# Editing a nanobody against a DsrE family protein

Our target is a DsrE family protein from Lactobacillaceae: METKILLHVDQLDRIGEMTSNLTNLLNYRANHPDDHLAVIVVLNGDAIMATLTPSFREQVATFLQAPDVAFHACHNSLNSHGINPNQLQSGVEVVEAGVVDLAIQQDRGFRYIKP

Our starting nanobody, numbered sequentially along the chain, is: QVQLQESGGGLVQAGGSLRLSCAASGRPLSELFNGWFRKAPGKEREFVAAIFEDDPEIYYADSVKGRFAFSRDNAKNTVYLQMNSLKPEDTAVYYCVALGLVPDDDDDLVVQVYWGQGTQVTVSS

Structure prediction before any mutation:
């Protein structure tokens, strides 16, 4: 049983719901050790501003200790918000365009969920 | 619980200046991400300026860089947006925002976002 989840966050005020959903998914995975669950979080739009907050960075560092969890940041959104990609924490992957990345991951079987 | 109240909006002619204020209660803004966003009619809300809780650098959208100046007064728990050289395209409702960690019902830390009610800025040509 392999489940692939794609969490798409493009609004700053949805970051809290995304972190709650990811926590719940990881708890589910811990309680179902025979199931494989992979999660990609894609951040674009105004949600990109969270990537520099110490609060968010701390949570992401914790989430990234789990296997098969990834965070993708849209390069176009970073540019429009004046954020240099070099300012991102280790482990956050920059993708050229968030919407293209969403399409690519769905082609790889990731199921789209917008928190 | 954080509450944010914006003030200082109004009508101004192009090339003019306004200073927006956002007073916070509940938590020190020095412990939070705090910033300004704006929403023009028919557009999505867009980023204007922000400061992060552990970073003295201030971030600006390219469209306002060099014209707007963000500042924070910790003693008054207030942030400001000085807007100079205003253009008609700066017309929008300006929202103050704060973001930080809060405990949820299970004492896990979650990200909470707080928005003010907004203040209207209208720039006439």
């Amino acid at each position: 049983m392999e489940t692939k989840i794609l969490l798409h966050v493009d609004q700053l005020d949805r970051i809290g719901e995304m972190t709650s959903n990811l926590t719940n998914l990881l708890n589910y995975r811990a309680n179902h050790p025979d199931d494989h669950l992979a999660v990609i979080v894609v951040l674009n739009g105004d949600a990109i501003m969270a990537t520099l907050t110490p609060s968010f960075r701390e949570q992401v560092a914790t989430f990234l200790q789990a296997p098969d969890v990834a965070f993708h940041a849209c390069h176009n959104s970073l540019n429009s918000h004046g954020i240099n990609p070099n300012q991102l924490q280790s482990g956050v992957e920059v993708v050229e365009a968030g919407v293209v990345d969403l399409a690519i991951q769905q082609d790889r079987g990731f199921r789209y969920i917008k928190p | 619980q954080v509450q944010l109240q914006e003030s200082g909006g109004g009508l101004v002619q192009a090339g003019g200046s306004l200073r927006l204020s956002c007073a916070a209660s509940g938590r020190p803004l020095s412990e939070l991400f705090n910033g300004w966003f704006r929403k023009a009619p028919g557009k999505e809300r867009e980023f204007v300026a922000a400061i992060f809780e552990d970073d003295p650098e201030i971030y600006y959208a390219d469209s306002v860089k060099g014209r707007f100046a963000f500042s924070r007064d910790n003693a008054k728990n207030t942030v400001y947006l000085q807007m100079n050289s205003l253009k008609p395209e700066d017309t929008a409702v300006y929202y103050c925002v704060a973001l930080g960690l809060v405990p949820d019902d299970d004492d896990d830390l979650v990200v909470q976002v707080y928005w003010g009610q907004g203040t209207q800025v209208t720039v006439s040509s």

Every structure and binding effect you will meet here comes from computation, not from measurement.

## Leu109Glu

We begin in CDR3 with Leu109Glu, and the predicted bond with the target is about as strong as in the parent sequence, our name for the best design so far. Leucine and glutamate both hydrogen-bond to the target's Gln59 through the backbone, which may explain the indifference. Glutamate also brings a negative charge near the target's Glu58, while the binder's Tyr59 gains contact with target Ile83. We keep leucine.

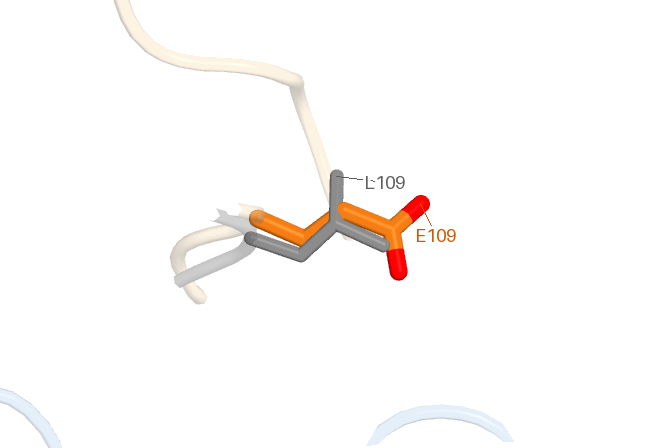
Leu109Glu in the close-up colours of gray for old side chains, orange for new and blue for the target, though here no target residue is near enough to draw. Throughout, dashed lines are the polar contacts of just the one model drawn; the text follows the consensus of the predictions, so the two can differ.

## Leu101Ser and Asp108Ile

According to the prediction, the variant with Leu101Ser and Asp108Ile, both in CDR3, binds better than the parent sequence. Leu101 lies against the target's Ser55 and Gln59; serine trades that packing for a hydrogen bond to Ser55. Position 108 makes no lasting contact with either side chain, and the binder's Tyr59 picks up target Gly82. The hydrogen bond could help, as could shedding a charge from an acidic loop, but we cannot separate the two. Both edits go forward.

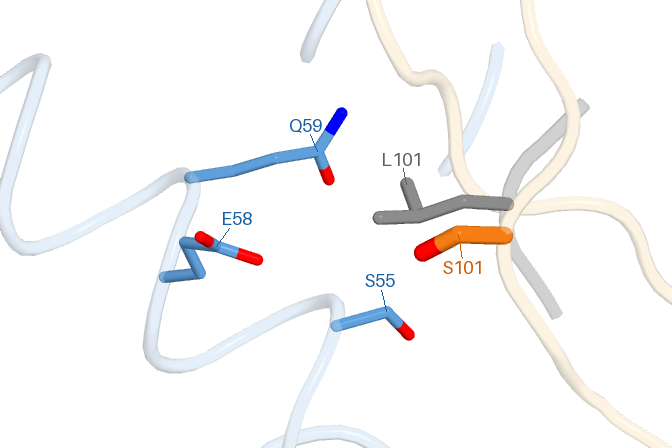
Leu101Ser with the target's Ser55, Glu58 and Gln59.

## Leu99Val and Ser101Ile

Staying in CDR3, we take Leu99Val with Ser101Ile, and the modelled interface is plausibly more stable. The smaller valine gives up the target's Thr53 and only grazes Leu12. Isoleucine at 101 settles against target Ala50 and Thr53, and now the backbone supplies the hydrogen bond to Ser55.

Notice that the whole binder shifts. Its Ile108 reaches target Ser20, and its Leu109 reaches Thr19 and Ser55, while losses include the salt bridge from framework Arg45 to target Asp13. I would infer that the broader CDR3 packing outweighs those losses. This variant becomes the parent sequence.

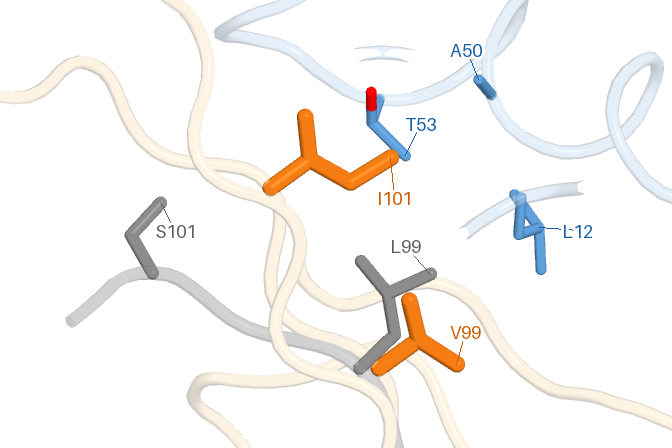
Ser101Ile and Leu99Val with the target's Leu12, Ala50 and Thr53, the old binder overlaid on the new pose.

## Phe33Met and Ile108Thr

With Phe33Met in CDR1 and Ile108Thr in CDR3, the predicted bond is far weaker than in the parent sequence. Methionine still meets the target's Met49, as phenylalanine does. But where isoleucine rests on target Ser20 and Thr23, the smaller, more polar threonine holds nothing steadily. The binder's Ile101 also loses target Thr53 and its hydrogen bond to Ser55, and new hydrogen bonds elsewhere apparently do not compensate. A loosened CDR3 is a reasonable suspect, though either edit could contribute. We keep neither.

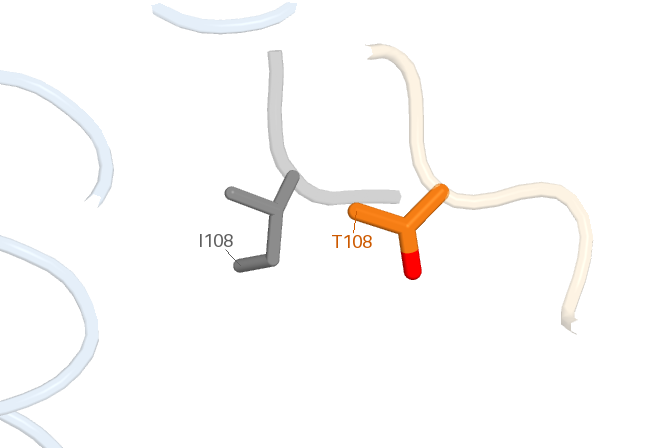
Ile108Thr, with the old binder overlaid on the new pose and no target residue near enough to draw.

## Asp54Gly and Leu109Arg

Next come Asp54Gly in CDR2 and Leu109Arg in CDR3, and this variant is predicted to bind far worse. It cannot be placed reliably on the target, so we reason from the parent sequence. There, Asp54 touches the target's Pro54, and Leu109 nestles among target Ile15, Thr19, Ser55, Phe56 and Gln59. A long, charged arginine may fit that partly hydrophobic site poorly. Glutamate is tolerated at 109 in the starting design, but that is before the binder shifts. Glycine may also loosen CDR2. Both edits are dropped.

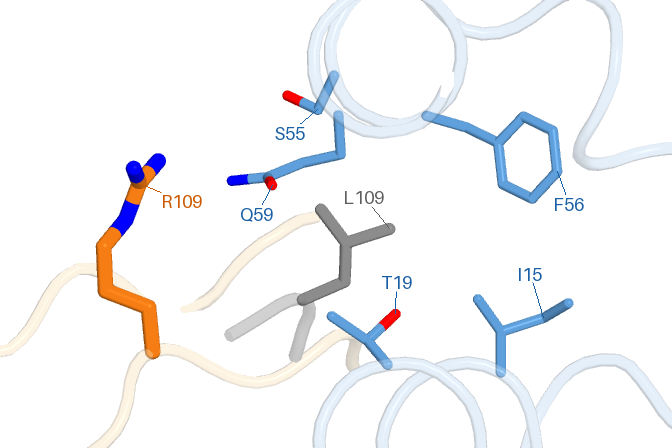
Leu109Arg overlaid on the parent's pose, among the target's Ile15, Thr19, Ser55, Phe56 and Gln59.

## Glu57Thr and Tyr59Trp

After Glu57Thr and Tyr59Trp, both in CDR2, the predicted interface is plausibly much less stable, and no dependable binding arrangement emerges. In the parent sequence, Glu57 only brushes the target's Gln87. Tyr59 does much more, lying against target Leu52, Ile83 and Gln87 and hydrogen-bonding to that glutamine. Tryptophan is bulkier and lacks the hydroxyl, so it is my likelier suspect, although the pair cannot prove it. We leave both behind.

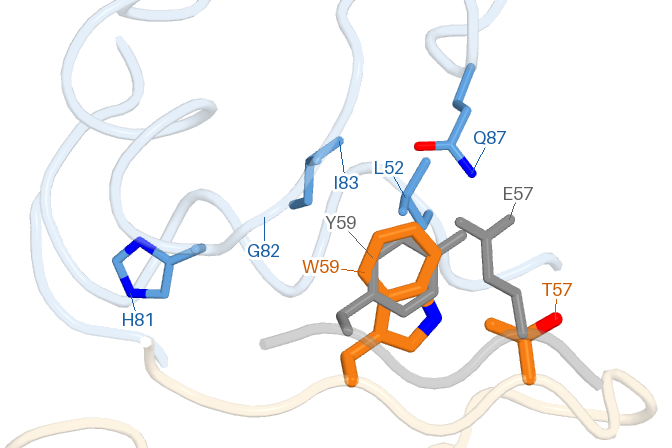
Tyr59Trp and Glu57Thr with the target's Leu52, His81, Gly82, Ile83 and Gln87.

## Tyr59Phe

In the Tyr59Phe variant, the computed bond with the target is far weaker than in the parent sequence. Again the binder's placement is uncertain, but this time we have a single edit, and it removes only a hydroxyl. The ring could in principle still cover the target's Leu52 and Ile83. So we infer that the hydroxyl, probably through its hydrogen bond to target Gln87, helps anchor CDR2. Tyrosine stays.

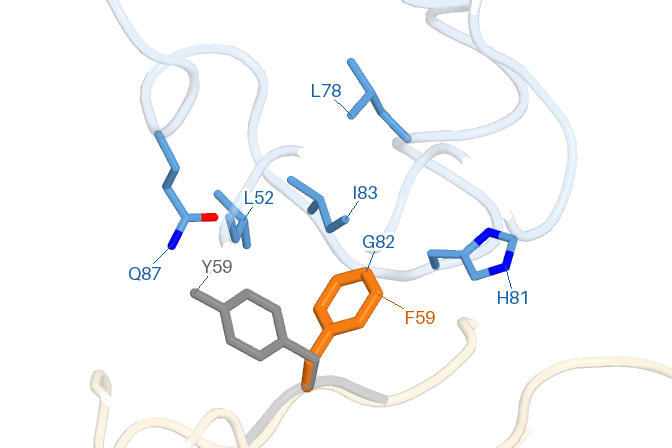
Tyr59Phe overlaid on the parent's pose, with the target's Leu52, Leu78, His81, Gly82, Ile83 and Gln87.

## Asp54Glu and Ile108Trp

According to the prediction, combining Asp54Glu in CDR2 with Ile108Trp in CDR3 makes binding far worse. We get no trustworthy complex to inspect. The first edit lengthens an acidic side chain beside the target's Pro54; the second puts a large double ring where isoleucine meets target Ser20 and Thr23. That helix surface may not accommodate tryptophan, but this variant alone cannot assign the blame. The parent sequence stands.

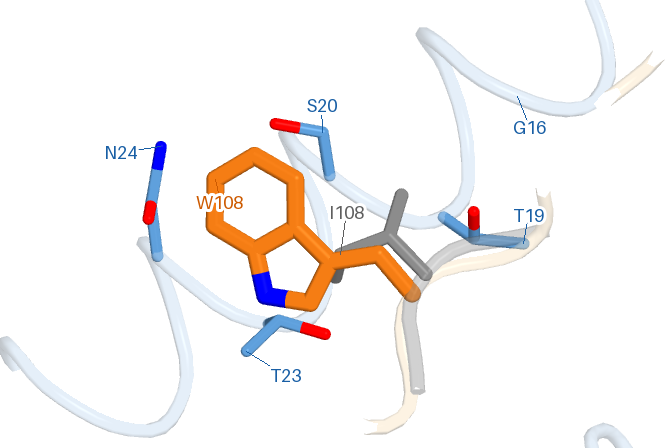
Ile108Trp with the target's Gly16, Thr19, Ser20, Thr23 and Asn24.

## Phe52Met and Pro103Val

With Phe52Met in CDR2 and Pro103Val in CDR3, the modelled interface is plausibly about as stable as before. Phenylalanine spans the target's Met49, Leu52 and Thr53, whereas methionine keeps only Leu52. Proline skims target Ser55 and Gln59, and valine sits more firmly on Ser55. Elsewhere, the binder's Arg45 forms a salt bridge with target Asp46. Gains and losses may simply cancel, and we adopt neither edit.

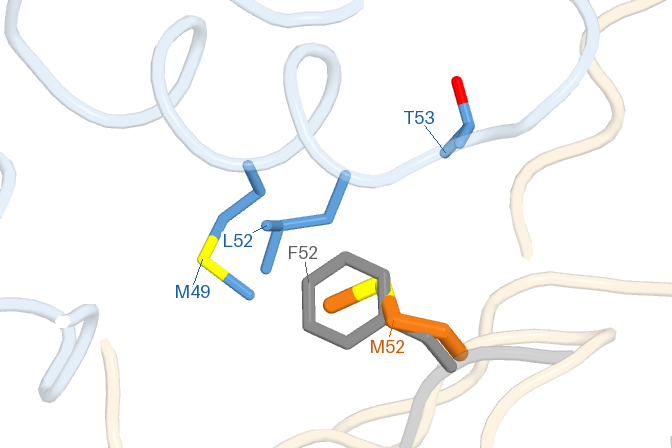
Phe52Met with the target's Met49, Leu52 and Thr53.

## Phe33Leu

In the Phe33Leu variant, back in CDR1, the predicted bond is stronger than in the parent sequence. Leucine contacts the target's Met49 just as phenylalanine does. Meanwhile, the binder's Asp54 lets go of target Pro54, and its Ile108 of target Thr23, so the contacts do not explain the gain. Perhaps a compact, branched hydrophobic side chain fits more comfortably here. We carry Leu33 forward.

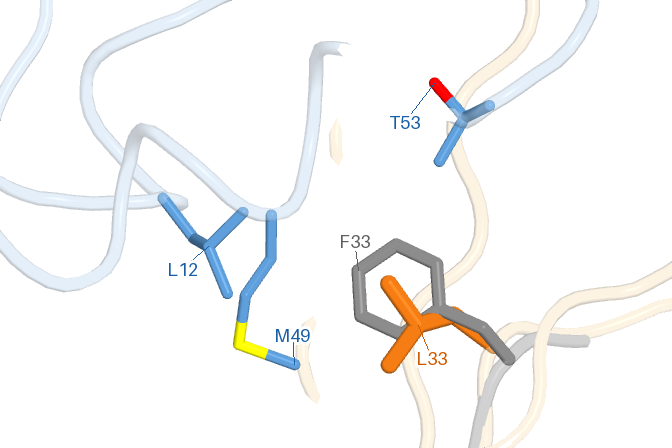
Phe33Leu with the target's Leu12, Met49 and Thr53.

## Leu33Gly and Asp107Gly

The variant with Leu33Gly in CDR1 and Asp107Gly in CDR3 is predicted to bind far worse than the parent sequence. Position 33 loses the target's Met49, and position 107 loses its backbone hydrogen bond to target Gln59. The binder shifts, making some new contacts but pulling its Ile101 off target Ala50 and Thr53. Glycine still has a backbone, of course, but its flexibility may keep the loop from holding that bond in place. An empty space beside Met49 could matter too. We reject the pair.

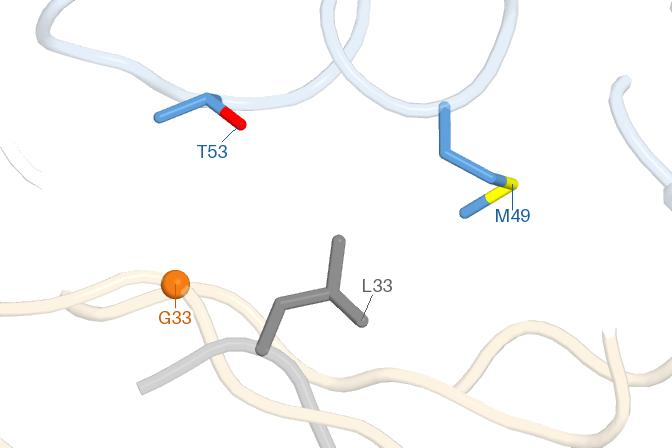
Leu33Gly with the target's Met49 and Thr53.

## Asp54Gly and Tyr59Gly

After Asp54Gly and Tyr59Gly in CDR2, the computed interface is plausibly much less stable. Position 54 has no steady partner before or after. At 59, tyrosine's contacts with the target's Leu52, Ile83 and Gln87 vanish, leaving glycine only faintly touching His81 and Gly82. The binder moves, and its Glu57 also loses a hydrogen bond to target Gln87. This agrees with Tyr59 being an anchor, although added flexibility at 54 may contribute. Neither edit is kept.

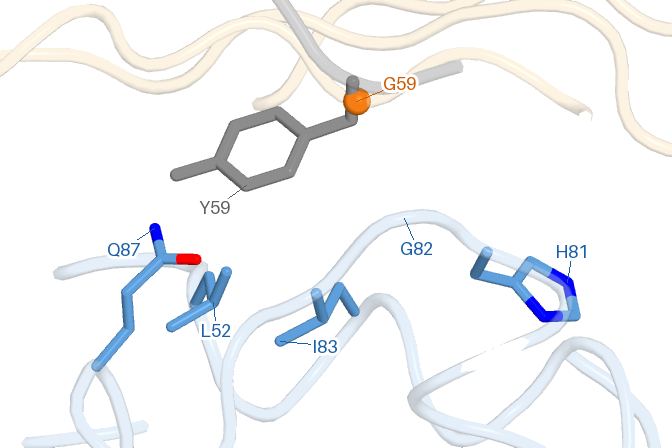
Tyr59Gly with the target's Leu52, His81, Gly82, Ile83 and Gln87.

## Asp107Glu and Val111Thr

With Asp107Glu and Val111Thr in CDR3, the predicted bond is far weaker, and the binder finds no convincing position. These look like mild edits. But threonine puts a hydroxyl where valine presents a methyl group to the target's hydrophobic Ile15. And the longer glutamate might disturb the loop shape that lets Asp107's backbone bond to target Gln59. Either explanation is possible, and the parent sequence remains.

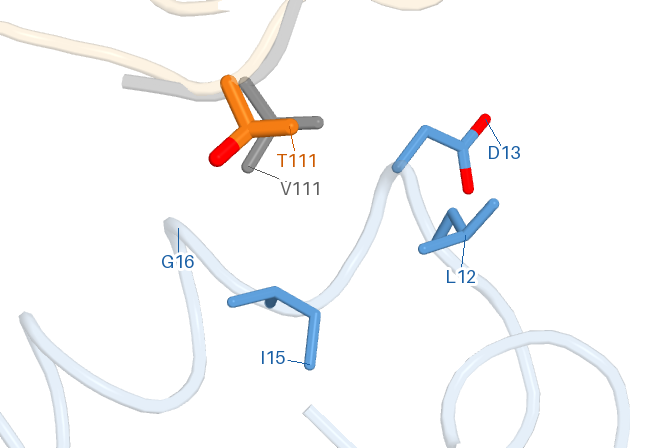
Val111Thr overlaid on the parent's pose, with the target's Leu12, Asp13, Ile15 and Gly16.

## Glu53Arg and Asp54Leu

According to the prediction, the variant with Glu53Arg and Asp54Leu in CDR2 binds far worse, with no reliable placement. In the parent sequence, Glu53 only grazes the target's Thr53 and Pro54, and Asp54 has no lasting contact, so lost contacts explain little. Reversing one charge and removing its neighbour might change the loop's shape or its electrostatics. We keep both acidic residues.

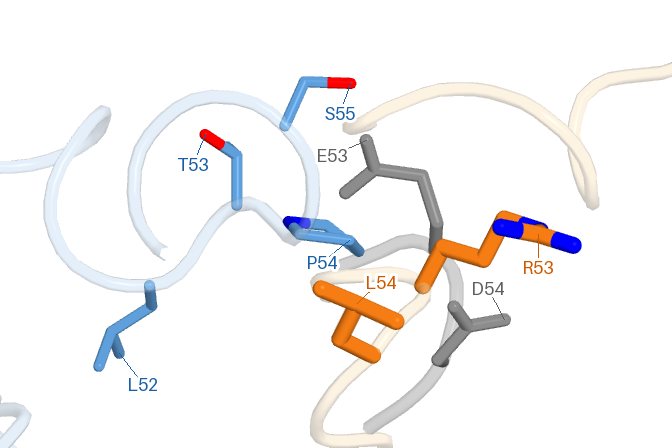
Asp54Leu and Glu53Arg overlaid on the parent's pose, with the target's Leu52, Thr53, Pro54 and Ser55.

## Phe52Val and Pro103Arg

After Phe52Val in CDR2 and Pro103Arg in CDR3, the modelled interface is plausibly more stable. Valine gives up the target's Met49 but retains Leu52 and Thr53. Where proline merely skims target Ser55, arginine stretches along Glu58 and Gln59, forming a salt bridge with the first and a hydrogen bond with the second. The binder's Asp107 adds a backbone hydrogen bond to target Thr23. Charge complementarity is an attractive explanation, though arginine is never tested alone. Both edits enter the parent sequence.

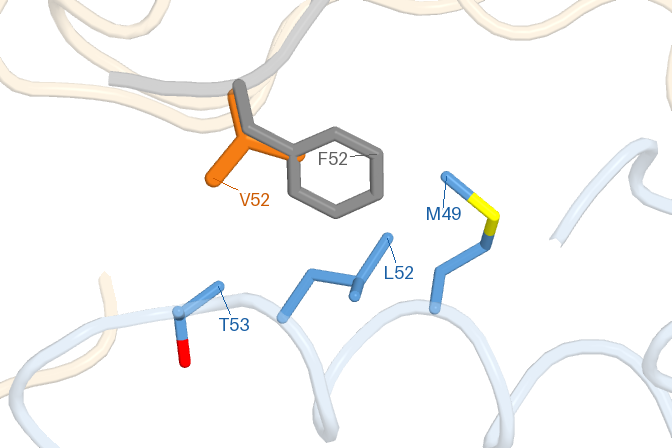
Phe52Val with the target's Met49, Leu52 and Thr53.

## Asp54Glu

In the variant with Asp54Glu alone, the predicted bond is about as strong as in the parent sequence. Neither acid makes steady contact with the target from this CDR2 position, so the extra length seems harmless. That points toward tryptophan as the trouble in the earlier pairing with Ile108Trp, although the parent has changed since. We stay with aspartate.

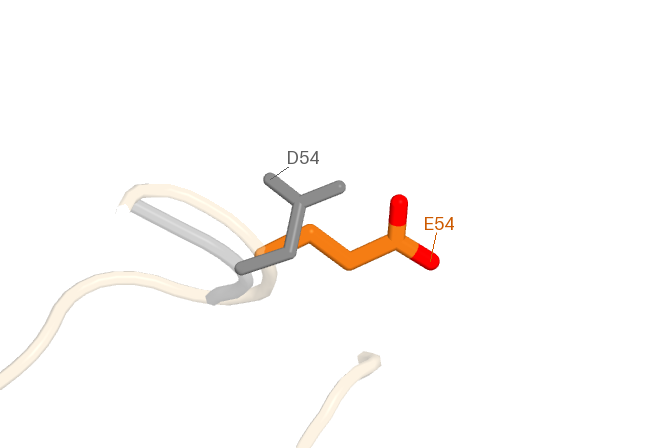
Asp54Glu, with no target residue near enough to draw.

## What this target wants from a binder

Our best design is the Phe52Val and Pro103Arg variant, which also carries Phe33Leu, Leu99Val, Leu101Ile and Asp108Ile. Its interface is modelled with confidence, and it is predicted to bind far better than the starting nanobody.

Here is its sequence: QVQLQESGGGLVQAGGSLRLSCAASGRPLSELLNGWFRKAPGKEREFVAAIVEDDPEIYYADSVKGRFAFSRDNAKNTVYLQMNSLKPEDTAVYYCVAVGIVRDDDDILVVQVYWGQGTQVTVSS

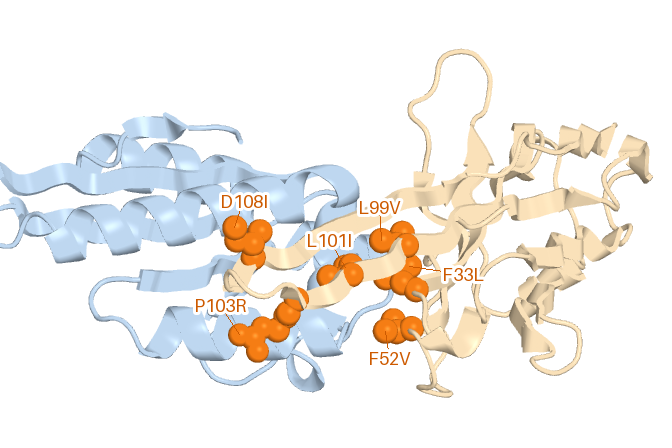
The whole final complex, with the target pale blue, the binder pale orange and the side chains that differ from the start as orange spheres.

So what do the predictions favor? First, tyrosine at binder position 59, with its ring against the target's Leu52 and Ile83 and a hydrogen bond to Gln87. Second, medium-sized hydrophobic side chains in CDR3: Ile101 on target Ala50 and Thr53, Ile108 on Ser20, Leu109 between the helices bearing Thr19 and Phe56, and Val111 on Ile15. Third, compact aliphatic residues at 33 and 52, facing target Met49 and Leu52 respectively, and an arginine at 103 that can reach target Glu58. Framework Phe37 and Phe47 also contact the target, but no edit tests them.

The predictions argue most directly against removing the hydroxyl of Tyr59. With less certainty, because these edits come in pairs, they discourage glycine in the binding loops, threonine or tryptophan at 108, threonine at 111, arginine at 109, replacing Asp107, and stripping the negative charge from positions 53 and 54.